# Editing a minibinder against a clostridial ABC transporter ATP-binding protein

The target was an ABC transporter ATP-binding protein from Clostridia.

Target sequence: MALTLNHIFLAYGDKPVLEDISCVFPERGCVLLPGPSGCGKTTLLRLVAGLVAPDRGEVTGGGEVSFAFQEYRLFPSLTAAENIAVAASGQKKHLTDAEAMLLSLGFTKKETALYPAALSGGMKQRVSLARAFLRRAPILLLDEPFKELDAALIETVIRKIRKESEERLVILSAHSDAQAKILDAQVLPFFEK

Starting binder sequence: MMEEKLKELLREVIEEITGRPPNMSDEETEEFIEDFRDNGMSDERIEEKLKEALRELREERRR

Modelled complex:
Amino acid sequence: MALTLNHIFLAYGDKPVLEDISCVFPERGCVLLPGPSGCGKTTLLRLVAGLVAPDRGEVTGGGEVSFAFQEYRLFPSLTAAENIAVAASGQKKHLTDAEAMLLSLGFTKKETALYPAALSGGMKQRVSLARAFLRRAPILLLDEPFKELDAALIETVIRKIRKESEERLVILSAHSDAQAKILDAQVLPFFEK
Amino acid sequence: MMEEKLKELLREVIEEITGRPPNMSDEETEEFIEDFRDNGMSDERIEEKLKEALRELREERRR
């Protein structure tokens, strides 16, 4: 069933974050949420994932998510590839698929075996994205997926997002709508002021 | 009860994937289970996924 937000209100204490948000999302395609840091984009993604409840209104439809959080959430006891492989549990070639995804995102074979303590911020972000891409869910949530990537890697990630959006709903947050046209994304400007 | 079952299954999956005993604290193991929950999975769904992974990983080894 299509993910639907009905008159969503949410405040943290006296600070309103979401104010009367209503939207019907497509079952597949790309949706972009532009806006500055701290404006409510992450809160909307967490609401869709069921991690926060609205003060008023309701979320209906949707399903399981695959969420690339802004704070990458890599497990220090596992390598880059292992972090991805465990999340893709239930598939035959767990490490092989994880390594292939990381290679496509600019890792060397040797780098796929590094632990998070040895990864740069941009490398950690790519592990988090790879994990999200490989986890099968009807909704893919990407919080600021471009922020620590160079231009060549941004282009690669855009192509992967376009491919994913053919099969599932992709919702991503970004500082601006600069990538909306190349993503073929519907822009929802709830947070642009 | 269910929490302990999930932690044991996760440790087994990690061992099968990595080829080494899991060297994870209880806290790290619990955080991993919470990551599955944060992706919208019920504990029953997590259990199902981990059991499927174990069966598939162990079948690969036999072949």

All structures and binding outcomes below were computed, and none was measured.

## Design 1: F32->M

Binder F32, in helix 2, rested against target F75, L78 and V86. The model suggested that F32->M raised affinity, and this design became the template, the basis for further edits.

M32 kept target F75 and L78 but gave up V86. The contacts alone did not explain the gain, though a flexible methionine may have fitted this hydrophobic patch more easily than a rigid ring.

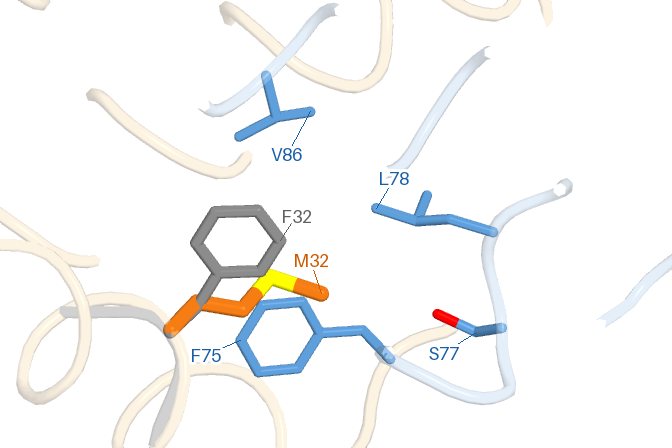
F32->M beside target F75, S77, L78 and V86, with the old side chain gray, the new one orange and target residues blue. Throughout, dashed lines are the polar contacts of just the one model drawn; some don't hold up in repeat predictions, and the text doesn't count them.

## Design 2: E56->N

Binder E56, in helix 3, lay against target G90. E56->N brought essentially no predicted change from the template and was not kept.

N56 hydrogen-bonded to the backbone of target G90 and touched K92, while binder D35 lost a salt bridge to target R73. The gains and losses may have offset each other.

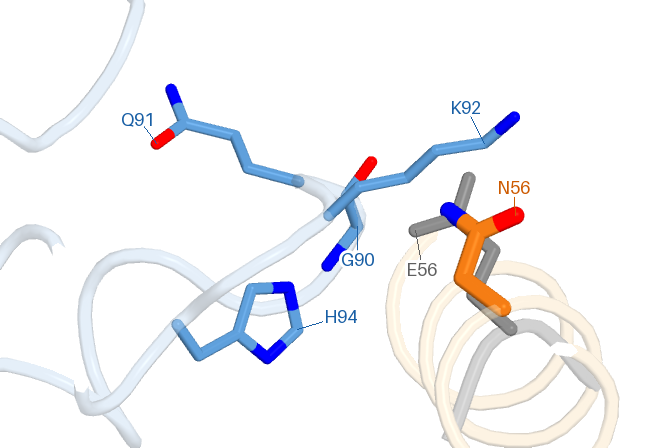
E56->N beside target G90, Q91, K92 and H94.

## Design 3: I14->V, E31->A and D35->L

Binder I14, in helix 1, grazed target L78 and V86. In helix 2, E31 brushed target F75, while D35 touched that ring and formed salt bridges with target R73 and R135. The computed verdict on the three edits was improved binding, and all entered the template.

L35 traded the salt bridges for packing against target F69, R73, F75 and R131. V14 settled on target V86, A31 made only glancing contacts, and binder F36 gained contact with target A87. Leucine plausibly suited a surface of aromatic rings and arginine methylene groups, although its contribution was not isolated.

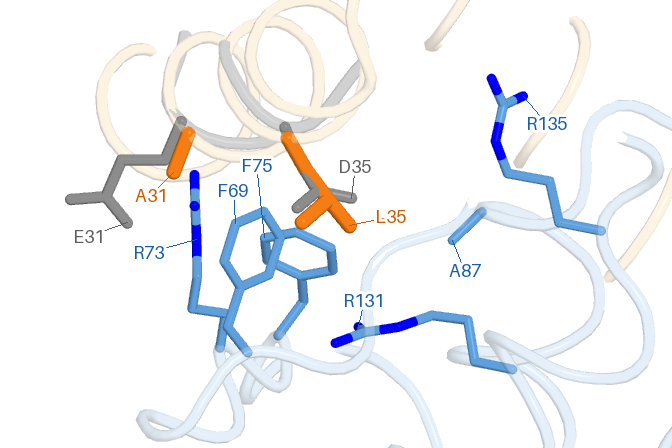
D35->L and E31->A beside target F69, R73, F75, R131 and R135.

## Design 4: E28->R, N39->Q and E56->Q

Binder E28, in helix 2, lay along target F75, P76 and S77, hydrogen-bonding to the serine's side chain and backbone. Later in that helix, N39 bonded to the backbone at target V65 and F67, while binder E56 bonded to that of target K92. Following these edits, the complex showed severely impaired predicted binding, and the template stood.

The binder could no longer be placed reliably, so no new contacts could be read. Losing the glutamate's hydrogen bonds to target S77 was one possible cause.

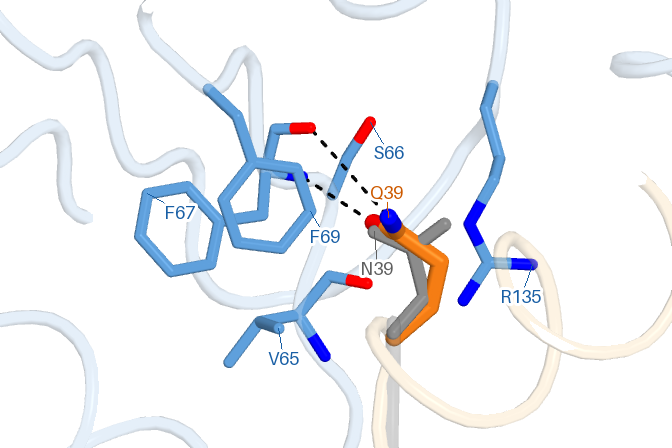
N39->Q beside target V65, S66, F67, F69 and R135.

## Design 5: K51->R

Binder K51, in helix 3, had no lasting contact with the target. The predicted effect of K51->R on binding was about neutral, so lysine stayed.

R51 found no partner either, and binder E56 lost its hydrogen bond to target K92. Exchanging positive residues away from the interface probably mattered little.

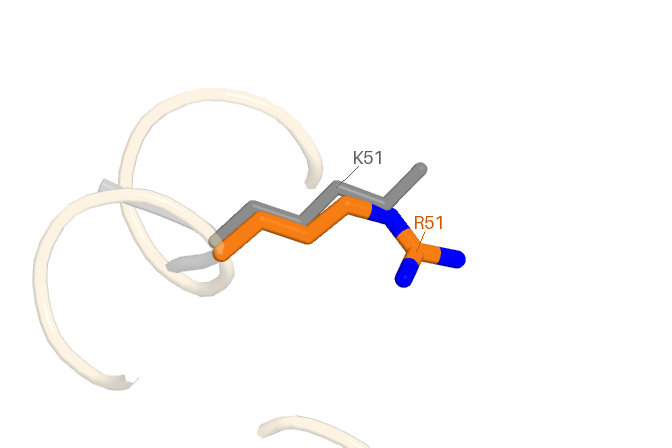
K51->R, with no target residue near enough to draw.

## Design 6: N39->F and K49->E

Binder N39 touched target V65 and R135 and hydrogen-bonded to the backbone of V65 and F67. Binder K49, in helix 3, only skimmed target S89. The calculation suggested better binding with the two edits, and both joined the template.

F39 kept the backbone-to-backbone bond with target V65, which needs no particular side chain. It lost the hydrogen bond to target F67 but packed against V65, F67, F69 and R135. E49 touched target G90 and formed a salt bridge with R135, perhaps easing that arginine's new proximity to binder R45. The aromatic packing, the charge pairing or both could have produced the gain.

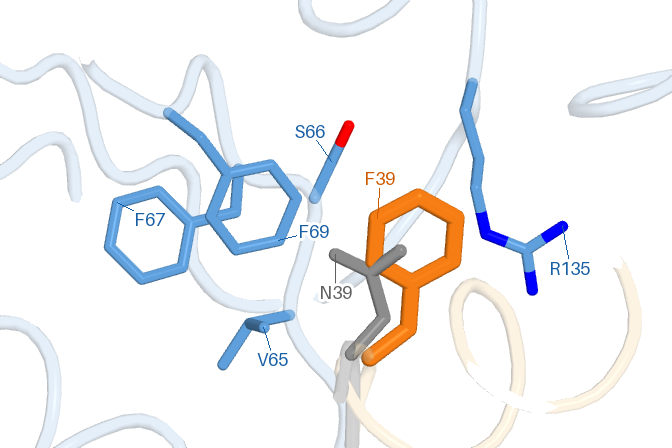
N39->F beside target V65, S66, F67, F69 and R135.

## Design 7: R61->K

Binder R61, near the end of helix 3, made no consistent target contact. The model suggested that R61->K left affinity about where it was, and the edit was dropped.

K61 also stayed clear of the target, which probably explained the indifference.

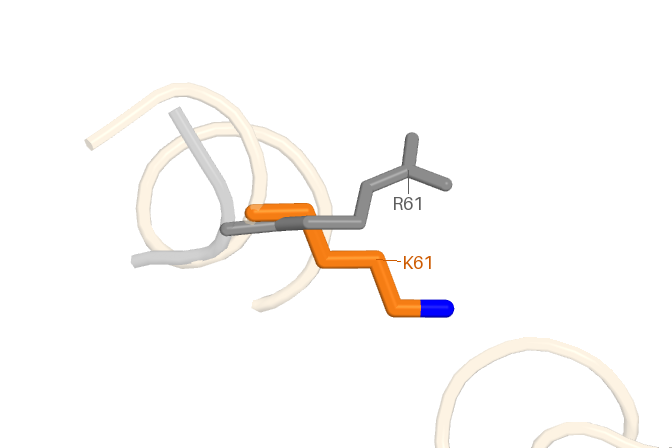
R61->K, with no target residue near enough to draw.

## Design 8: E56->N

In the current template, binder E56 touched target K92 and hydrogen-bonded to its backbone. In this setting, E56->N registered no appreciable predicted change and was not adopted.

N56 still touched target K92 but bonded to the backbone of S89 instead. This target loop apparently offered several comparable partners to a polar side chain.

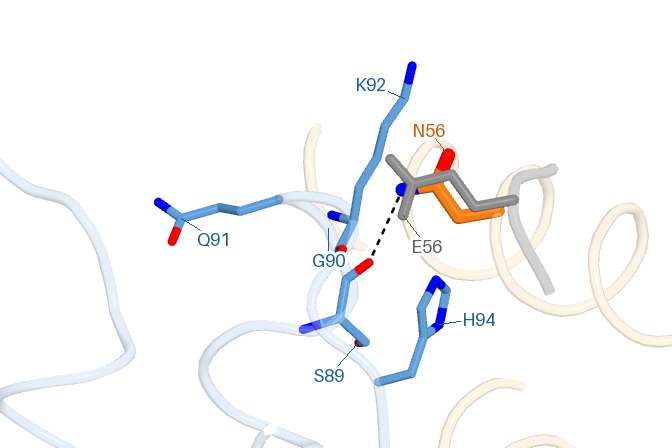
E56->N beside target S89, G90, Q91, K92 and H94.

## Design 9: M32->F, L35->D and F39->N

These edits restored three starting residues in helix 2. M32 had contacted target F75 and L78; L35, target F69, F75 and R131; and F39, target V65, F67, F69 and R135. The computed verdict was greatly reduced binding, and the template was retained.

F32 reached target V86 and A87 as well as F75 and L78. D35 regained salt bridges to target R73 and R135, and N39 added hydrogen bonds to target R135 and the F67 backbone. The extra polar bonds did not rescue the design, perhaps because polar groups pay a price for shedding water that nonpolar groups avoid. Each edit's share remained unknown.

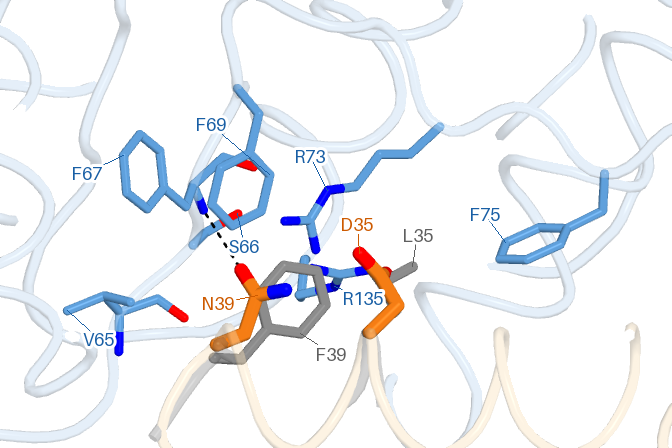
F39->N and L35->D beside target V65, F67, F69, R73, F75 and R135.

## Design 10: E28->Q, L35->A and E60->L

Binder E28 hydrogen-bonded to target S77, L35 sat against target F69, F75 and R131, and E60, in helix 3, hydrogen-bonded to target H94. Following the three edits, modelled binding was badly impaired, and none was kept.

No dependable arrangement of the complex emerged. Glutamine may have been a weaker partner for target S77, and alanine was probably too short to replace leucine's packing.

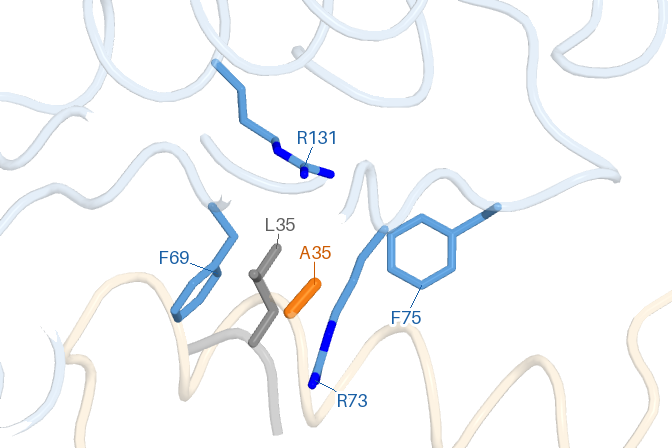
L35->A beside target F69, R73, F75 and R131.

## Design 11: R20->E, E28->A and E49->Q

Binder R20, in the loop after helix 1, formed a salt bridge with target E82 and hydrogen bonds to Y115 and the S77 backbone. Binder E28 also held target S77, and E49 paired with target R135. The predicted effect of the edits was a large reduction in binding, so the template was unchanged.

E20 had no stable contact, and A28 merely grazed target F75. Q49 lost the salt bridge but lay against target S89 and G90, bonding to the serine's backbone. The loss of the polar network around target S77 was a likely contributor, possibly worsened by repulsion between binder E20 and target E82.

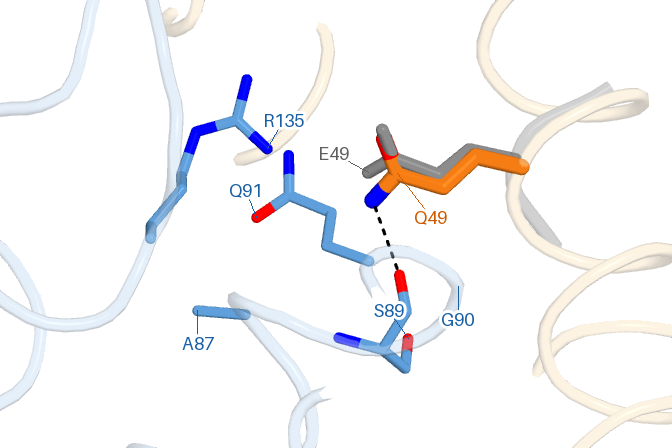
E49->Q beside target A87, S89, G90, Q91 and R135.

## Design 12: E34->Q, E56->N and E60->A

Binder E34, in helix 2, brushed target R73, while E56 and E60 hydrogen-bonded to target K92 and H94, respectively. The calculation suggested roughly unchanged binding, and the edits were set aside.

Q34 still brushed target R73, N56 bonded to the backbone of target S89, and A60 scarcely reached target H94. The hydrogen bond to that histidine therefore seemed dispensable.

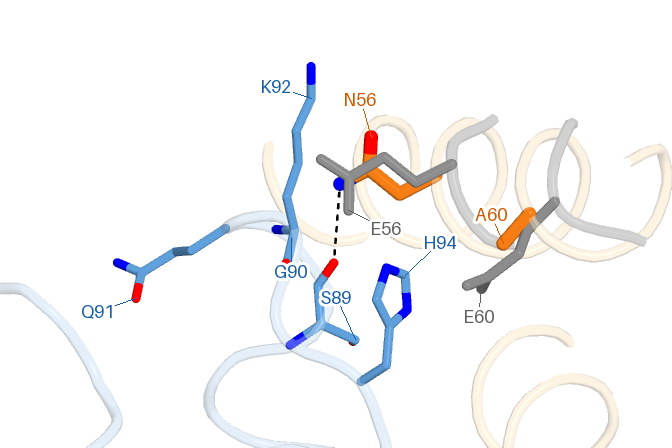
E56->N and E60->A beside target S89, G90, Q91, K92 and H94.

## Design 13: R20->W, F39->Q and E60->Y

Binder R20 linked target S77, E82 and Y115, F39 lay among target V65, F67, F69 and R135, and E60 bonded to target H94. The model suggested that these edits left affinity far lower, and they were discarded.

W20 made no lasting contact, and Y60 only skimmed target T96. Q39 bonded to the backbone of target V65 and F67 but packed against R135 alone. Losing the arginine's network and the phenylalanine's packing probably both mattered.

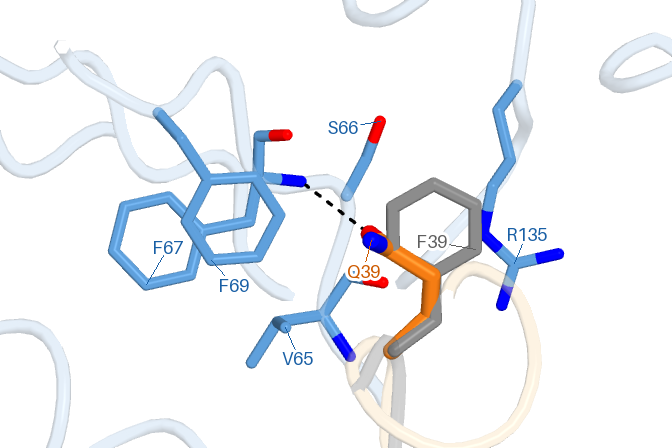
F39->Q beside target V65, S66, F67, F69 and R135.

## Design 14: R20->E, E28->T and F36->M

Binder R20 and E28 converged on target S77, and F36, in helix 2, rested on target A87. The three edits amounted to a steep predicted regression from the template and were not carried forward.

The binder's position was too uncertain to assign contacts. Reversing the charge facing target E82 while shortening the side chain that reached target S77 may have undone that part of the interface.

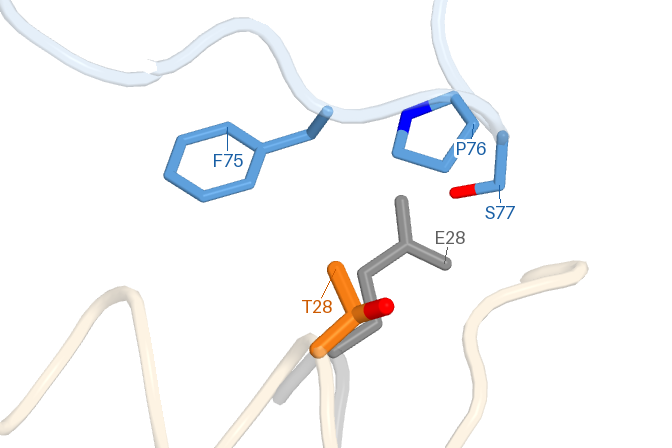
E28->T beside target F75, P76 and S77, with the variant laid onto the template's pose.

## Design 15: T18->K, E34->R and F36->M

Binder T18, in helix 1, touched target E82, E34 grazed target R73, and F36 contacted target A87. The computed verdict on these edits was much weaker binding, and the template stayed.

K18 formed a salt bridge with target E82 and a hydrogen bond to the S77 backbone, and binder R20 lost those same interactions. R34 still only grazed target R73, while M36 left target A87 and just brushed V86. The lysine may have displaced a better partner, although the lost packing at binder position 36 was also a candidate.

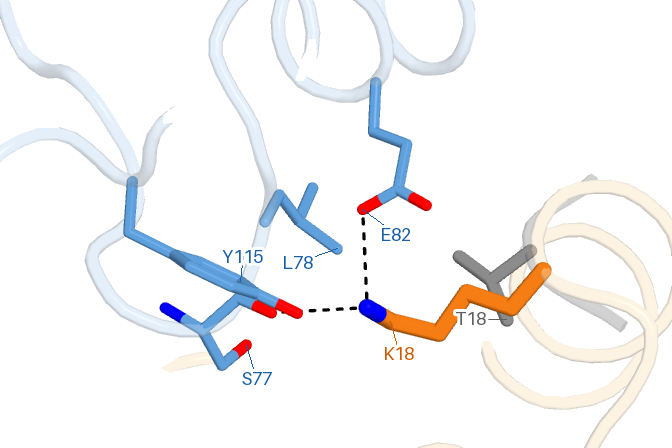
T18->K beside target S77, L78, E82 and Y115.

## Design 16: A53->K

Binder A53, in helix 3, sat against target S89. Following A53->K, the complex showed about the same predicted binding, so alanine remained.

K53 hydrogen-bonded to the backbone of target A85 and A88 and touched H94, but binder R20, E49 and E56 each lost an interaction. The longer side chain seemed to redistribute contacts without a net benefit.

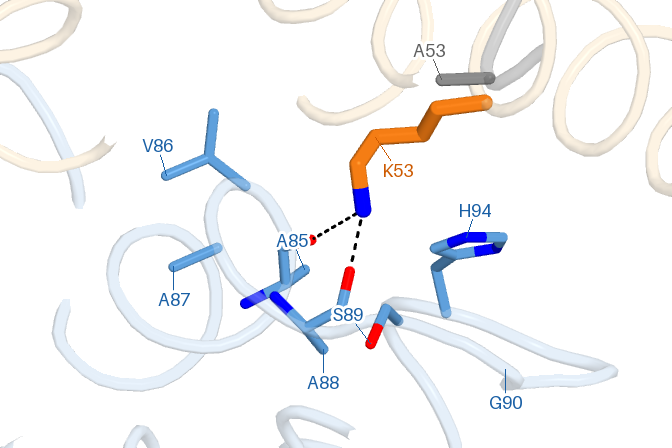
A53->K beside target A85, A88, S89, G90 and H94.

## Design 17: M41->L, A53->K and E60->N

Binder M41, in the loop after helix 2, touched target E64, A53 met target S89, and E60 bonded to target H94. The predicted effect of the edits, judged against the template, was roughly neutral, and none was adopted.

L41 kept target E64, K53 again bonded to the backbone of target A85 and A88, and N60 bonded to that of target K92 as binder E56 let go. These looked like exchanges of similar value.

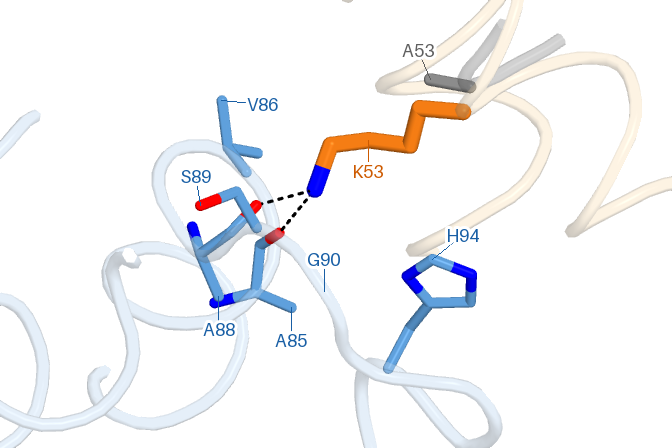
A53->K beside target A85, V86, A88, S89, G90 and H94.

## The final template

Design 6 was the best overall, carrying I14->V, E31->A, F32->M, D35->L, N39->F and K49->E. It was predicted to bind far better than the starting binder, and its interface was modelled with confidence.

Final binder sequence: MMEEKLKELLREVVEEITGRPPNMSDEETEAMIELFRDFGMSDERIEEELKEALRELREERRR

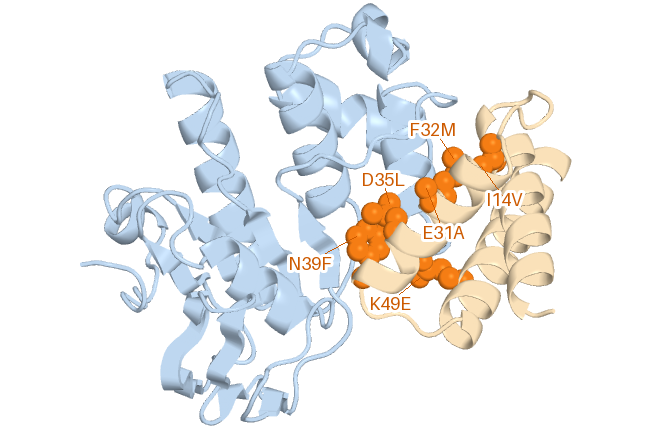
The final complex, with the target pale blue, the binder pale orange and side chains that differ from the start as orange spheres.

## What this target wanted from a binder

The predictions favored a hydrophobic face on binder helix 2: M32 against target F75 and L78, L35 against target F69, F75 and R131, F36 on target A87, and F39 among target V65, F67, F69 and R135. Only methionine's benefit was shown by a single edit. Designs that swapped L35 or F39 for small or polar residues fared much worse, even when salt bridges formed.

They also favored arginine at binder position 20, facing target S77, E82 and Y115, and glutamate at 28, bonded to target S77. Every design that replaced either fell sharply, as did the one with a competing lysine at 18, though always alongside other edits. Glutamate at binder position 49, opposite target R135, was a plausible further asset.

Binder positions 51, 53, 56, 60 and 61 in helix 3 accepted substitutions without predicted gain. On this evidence, the predictions favored preserving both the hydrophobic face and the charged pair around target S77, and offered little reward for new hydrogen bonds from helix 3.